The binder, an antibody Fv, covered a patch on a response regulator from Pseudomonadota: a helical stretch bearing several positive charges, the loop after it, and neighbouring strand and loop residues.

Target sequence: MNATSSPRQDRIVVVDDDARIRDLLRRYLTQEGFDVLLAEDAKALARLQTRETIDLIVLDLMLPGKDGLSICR

Starting design: VH: QVQLLQSGAELVRPGSSVKISCKASGYTFTRKLMHWVKQRPGQGLEWIGQINPRRGRTHYNGNFRDKATLTADKSSSTAYMHLSSLTSEDSAVYFCARLFSVEEDRDYWGQGTLVTVSA VL: DIQMTQSPASLSVSVGETVTITCRASENIEDQVIWYQQKQGKSPQLLVYAASKLADGVPSRFSGSGSGTQYSLKINSLQSEDFGSYYCQHDYGIDLTFGAGTKLEIK

No experiment stands behind the structures or outcomes described here; all are predictions. Numbering runs sequentially along each chain. H: and L: mark the binder's heavy and light chains, and residues without a prefix belong to the target.

Design 1 made H:R54G + H:F100L. H:Arg54 had formed salt bridges with Asp10 and Asp55 while lying against the like-charged Arg8, and H:Phe100 had held Arg51 through packing and a backbone hydrogen bond. The variant was predicted to bind about as strongly as the start, which remained the incumbent. Glycine made no lasting contact and leucine only grazed Arg51. A new salt bridge from L:Glu30 to Lys43, and relief from Arg8 repulsion, may have offset the losses.

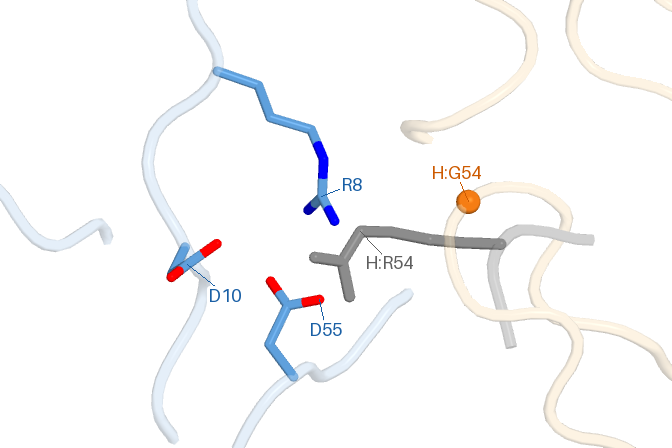
H:R54G near Arg8, Asp10 and Asp55, with the old side chain gray, the new one orange and target residues blue. In every panel, a dashed line is a polar contact in that particular model; only those that persist from model to model count as bonds in the text.

Design 2 made H:L99V, at a CDR-H3 leucine that had just brushed Arg51. With this change, computed affinity slipped. No reliable pose emerged. So faint a contact hardly explains the loss; the leucine may instead have supported the loop's shape.

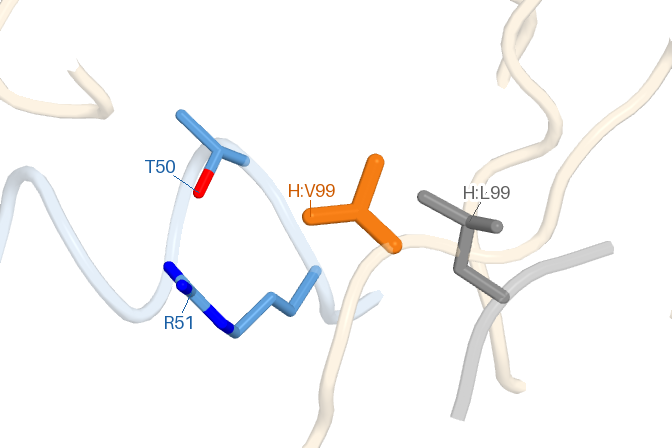
H:L99V beside Thr50 and Arg51.

Design 3 made H:E103N. The glutamate had paired with Arg11 but also sat near Asp35. In the prediction, the change seemed to do little, and it was not kept. Asparagine had no steady partner, and the L:Glu30 bridge to Lys43 appeared again. Removing an attraction and a repulsion together may have roughly cancelled.

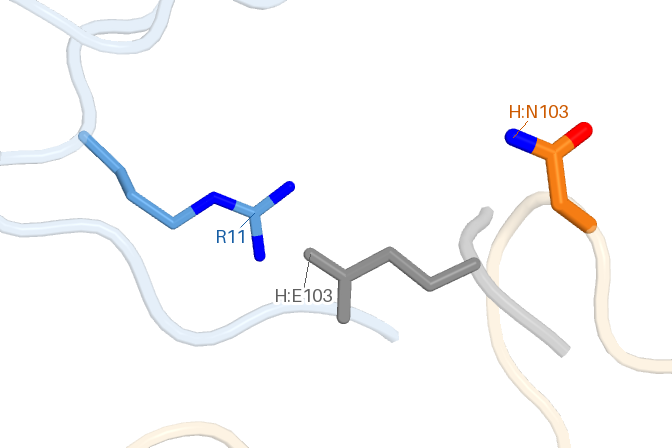
H:E103N beside Arg11.

Design 4 made H:L33F + H:L99E + L:Y92A. H:Leu33 had lain against Thr50 through Thr53, H:Leu99 had brushed Arg51, and L:Tyr92 had rested on Lys43. The variant was predicted to bind less strongly. Its pose was uncertain, and crowding at H:33, charge at H:99 and lost packing at L:92 all remained possible causes.

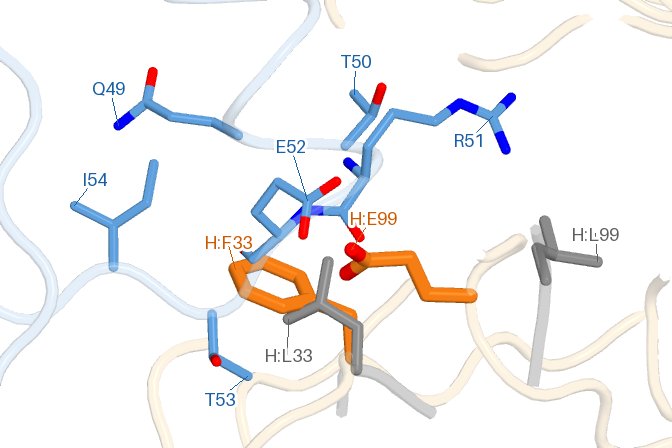
H:L33F and H:L99E near Gln49 through Ile54, with the variant laid onto the earlier pose.

Design 5 made H:L99E + L:Q32D + L:I94T. Besides the light touch of H:Leu99 on Arg51, L:Gln32 had packed against Arg47 and L:Ile94 had skimmed Thr50. Where these changes were made, modelled affinity fell. The binder could not be placed with confidence. Replacing H:Leu99 was again a suspect, though the other changes could have contributed.

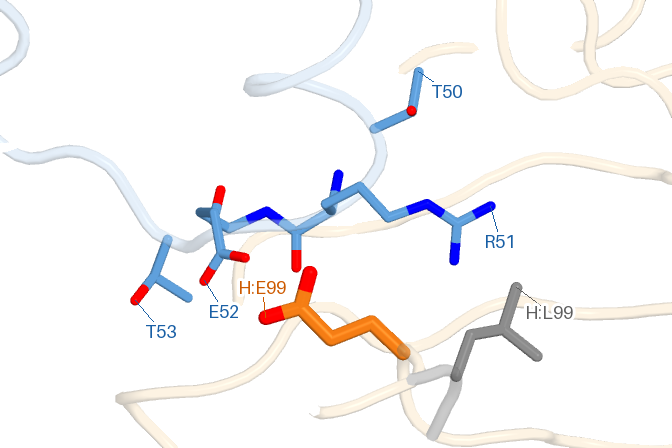
H:L99E near Thr50 through Thr53, with the variant laid onto the earlier pose.

Design 6 made H:K32Y + L:G93A + L:L96F. H:Lys32 and L:Gly93 had only grazed Thr53 and Thr50 respectively, while L:Leu96 had packed against Thr50. The changes seemed to leave predicted binding much as it was, and the incumbent stayed. Each replacement kept its predecessor's contact, and L:Glu30 reached Lys43. Phenylalanine apparently offered the threonine an equivalent nonpolar surface.

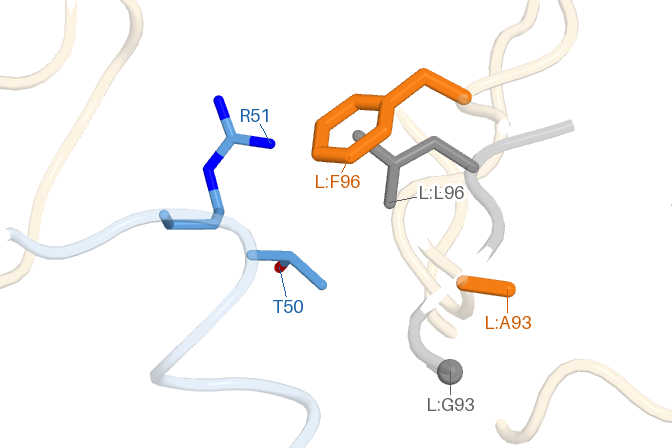
L:L96F and L:G93A beside Thr50 and Arg51.

Design 7 made H:T30V, at a CDR-H1 threonine in faint contact with Thr53. By the prediction, the variant probably bound less strongly. No dependable pose was found. Valine resembles threonine without the hydroxyl, but the contacts did not show why that would matter.

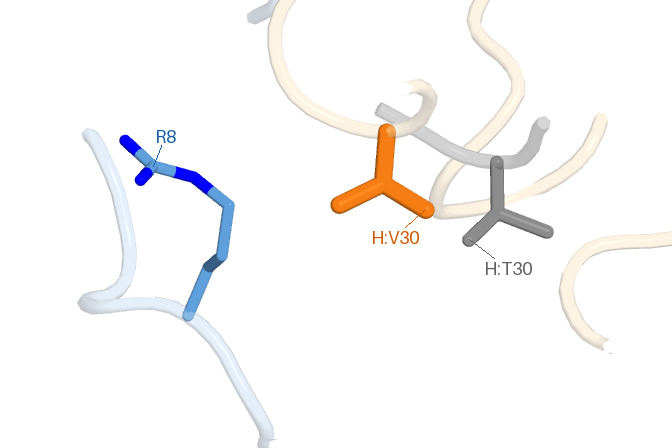
H:T30V near Arg8.

Design 8 made L:D91E + L:L96I. L:Asp91 had lain against Arg51 in a salt bridge, and L:Leu96 against Thr50. Where both changes were made, computed affinity was roughly preserved, so neither was kept. The longer glutamate bridged both Arg47 and Arg51, while isoleucine lost steady contact. H:Arg54 gained a hydrogen bond to the Gln9 backbone, and H:Arg55 a bridge to Asp10. Gains and losses may have balanced.

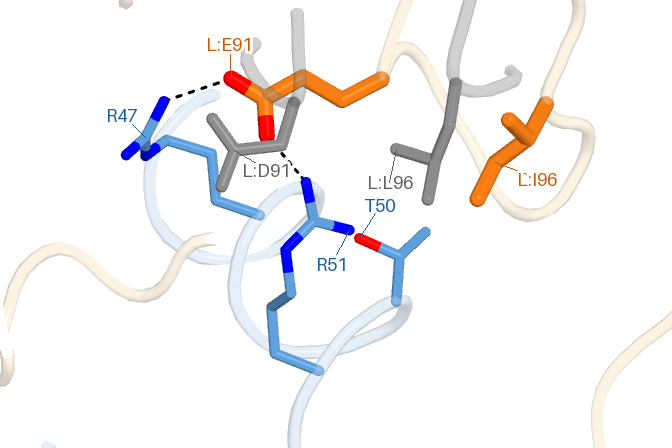
L:D91E and L:L96I beside Arg47, Thr50 and Arg51.

Design 9 made L:D91L, at the same partner of Arg51. The change seemed to hurt predicted binding. No trustworthy pose remained. Leucine is close to aspartate in size but uncharged, which suggested that Arg51 needed a carboxylate here.

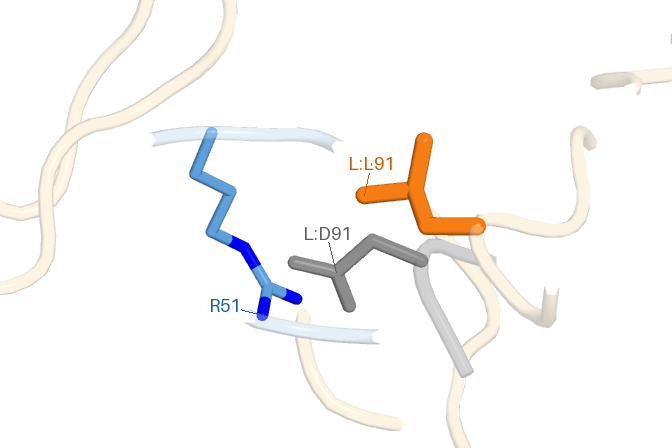
L:D91L beside Arg51.

Design 10 made H:R57F + H:S101T. H:Arg57 had no steady partner, and H:Ser101 had brushed Arg51 and Glu52. The variant was predicted to bind more strongly and became the incumbent. Phenylalanine lightly touched Ile54 and Asp55, and threonine kept the serine's contacts. H:Asn52 gained a hydrogen bond to the Ile54 backbone, and L:Ile94 settled against Ala46. The binder may have seated better overall, though neither change could be credited alone.

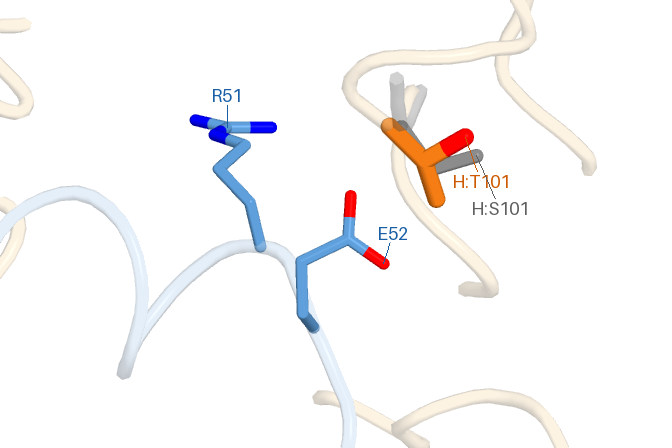
H:S101T beside Arg51 and Glu52, with the old binder laid onto the new pose.

Design 11 made L:E30D + L:G93N + L:I94L. In the incumbent, L:Glu30 had grazed Arg47, L:Gly93 had skimmed Ala46 and Thr50, and L:Ile94 had rested on Ala46. With these changes, modelled affinity climbed, and all three were carried forward. Aspartate bridged Lys43, asparagine brushed Thr50, and leucine packed against Gln49 and Thr50. This closer light-chain fit to the helix may have outweighed the contacts that H:Leu33 and H:His35 lost with Thr50.

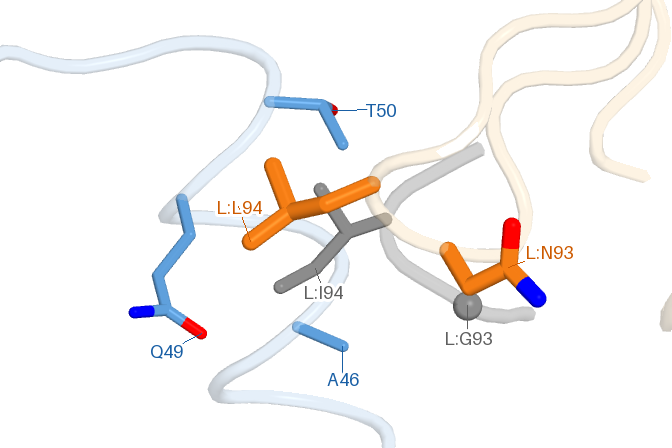
L:I94L and L:G93N beside Ala46, Gln49 and Thr50.

Design 12 made L:D30L, at the aspartate now paired with Lys43. In the calculation, the change seemed to weaken binding. Leucine found no lasting contact, consistent with this position needing an acid to engage the basic helix.

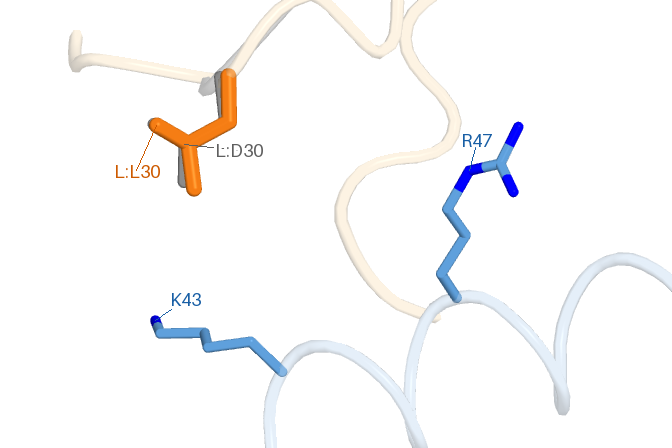
L:D30L near Lys43 and Arg47.

Design 13 made H:K32S + H:L99Y + H:F100Y. H:Lys32 and H:Leu99 had lightly touched Thr53 and Arg51 respectively, and H:Phe100 had packed and hydrogen-bonded with Arg51. The variant was predicted to bind far less strongly. The light touches persisted, and H:Tyr100 still packed but lacked the backbone bond. H:Asn52 and H:Phe57 lost Asp55, and L:Asp30 lost Lys43, although H:Arg55 bridged Asp55 and the heavy chain regained Thr50. Extra bulk in CDR-H3 may have unseated the binder.

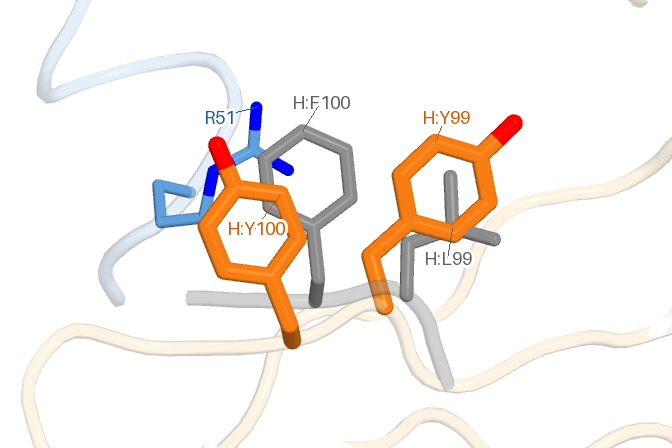
H:F100Y and H:L99Y beside Arg51.

Design 14 made H:R31T + L:L94K. H:Arg31 had bridged Asp35 and formed backbone-mediated hydrogen bonds with Gln9 and Thr53, while sitting near Arg11. L:Leu94 had covered Gln49 and Thr50. Where these changes were made, predicted affinity held about level, and the incumbent stayed. The pose shifted: threonine hydrogen-bonded with Arg11 and Thr53, while lysine only grazed Thr50. New contacts from H:Thr30 and H:Lys32 may have compensated for hydrogen bonds lost by H:Gln50 and H:Asn52.

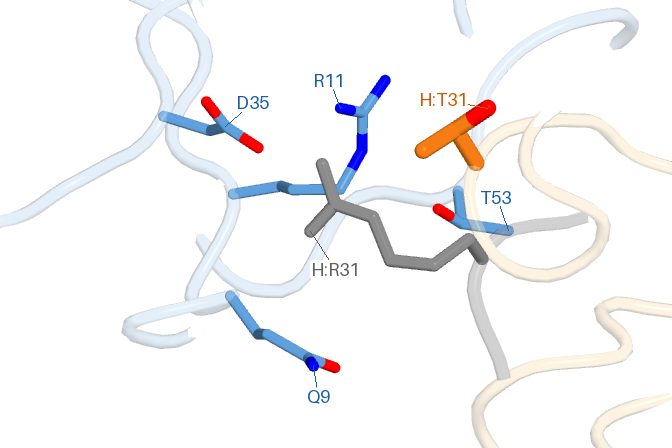
H:R31T among Gln9, Arg11, Asp35 and Thr53.

Design 15 made H:R31S + H:P53L + L:D91V. H:Arg31 had engaged Gln9, Asp35 and Thr53, H:Pro53 had brushed Thr53, and L:Asp91 had bridged Arg51. The changes seemed to hurt modelled binding badly. Serine kept only the Thr53 bond, leucine had no steady contact, and valine lay against Arg47 and Thr50. The heavy chain regained Thr50, but H:Asn52 and H:Phe57 let go of Asp55. Losing the acid at L:91 probably contributed, as in design 9, and removing the proline may have loosened CDR-H2.

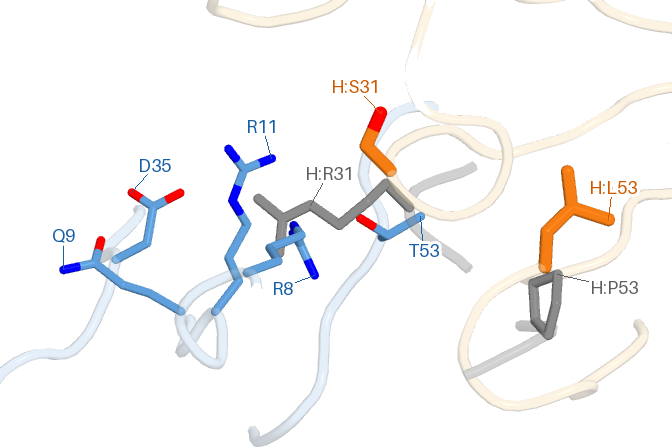
H:R31S and H:P53L near Arg8, Gln9, Arg11, Asp35 and Thr53.

Design 16 made L:I34E + L:Y92H + L:L96K. L:Ile34 had grazed Arg51, L:Tyr92 had skimmed Lys43 and Ala46, and L:Leu96 had packed against Thr50. The variant was computed to bind much less strongly. Glutamate found no partner, while histidine and lysine only brushed Lys43 and Thr50 respectively. Hydrogen bonds from H:Asn52 to Asp55 and from H:Phe100 to Arg51 disappeared. Putting charges into two nonpolar positions may have been costly.

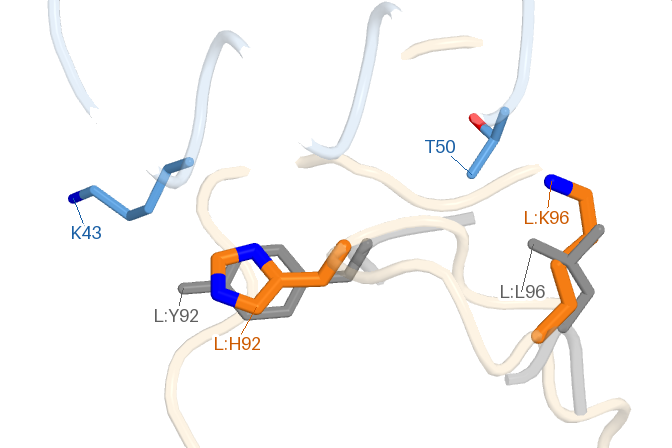
L:L96K and L:Y92H near Lys43 and Thr50.

Design 17 made L:Y92E, at the tyrosine in faint contact with Lys43 and Ala46. Where this change was made, predicted affinity climbed, and the variant became the incumbent. Glutamate formed a salt bridge with Arg47, apparently suiting the basic helix better than a loosely engaged ring.

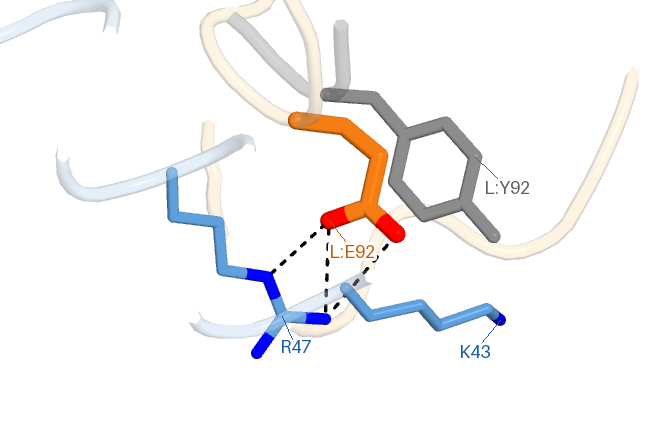
L:Y92E near Lys43 and Arg47.

Design 17 was the best overall, carrying H:R57F + H:S101T + L:E30D + L:Y92E + L:G93N + L:I94L. It was predicted to bind far more strongly than the start, with moderate confidence in the modelled interface.

Final design: VH: QVQLLQSGAELVRPGSSVKISCKASGYTFTRKLMHWVKQRPGQGLEWIGQINPRRGFTHYNGNFRDKATLTADKSSSTAYMHLSSLTSEDSAVYFCARLFTVEEDRDYWGQGTLVTVSA VL: DIQMTQSPASLSVSVGETVTITCRASENIDDQVIWYQQKQGKSPQLLVYAASKLADGVPSRFSGSGSGTQYSLKINSLQSEDFGSYYCQHDENLDLTFGAGTKLEIK

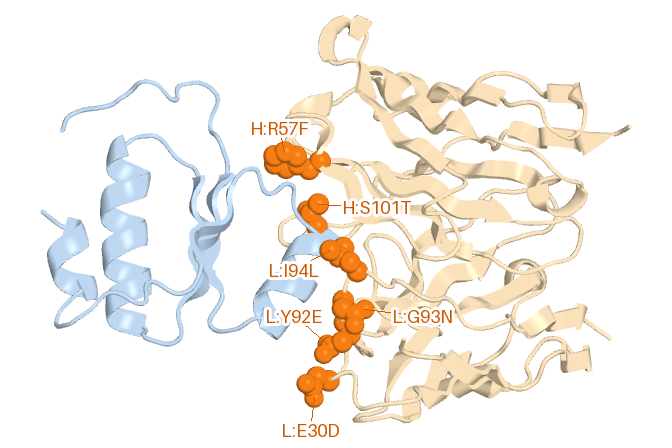
The final complex, with the target pale blue, the binder pale orange and side chains that differ from the start as orange spheres.

The predictions favored acidic light-chain residues facing the basic helix: L:91 for Arg51, and L:30 and L:92, which both paired with Arg47 in the final model. Nonpolar side chains at L:94 and L:96 covered Gln49 and Thr50. On the heavy chain, H:Leu33, H:Phe100 and H:Val102 gripped the stretch from Arg51 to Thr53, while H:Asn52 and H:Phe57 supplied hydrogen bonds and packing around Ile54 and Asp55. H:Arg31 and H:Arg54 met the target's aspartates, but both proved replaceable alongside other changes.

The predictions argued against nonpolar residues at L:30 or L:91, against replacing H:Leu99 despite its slight contact, and more tentatively against replacing H:Thr30 or charging L:34 and L:96 together. Added acid was favored where it could reach a lysine or arginine without disturbing the surrounding packing.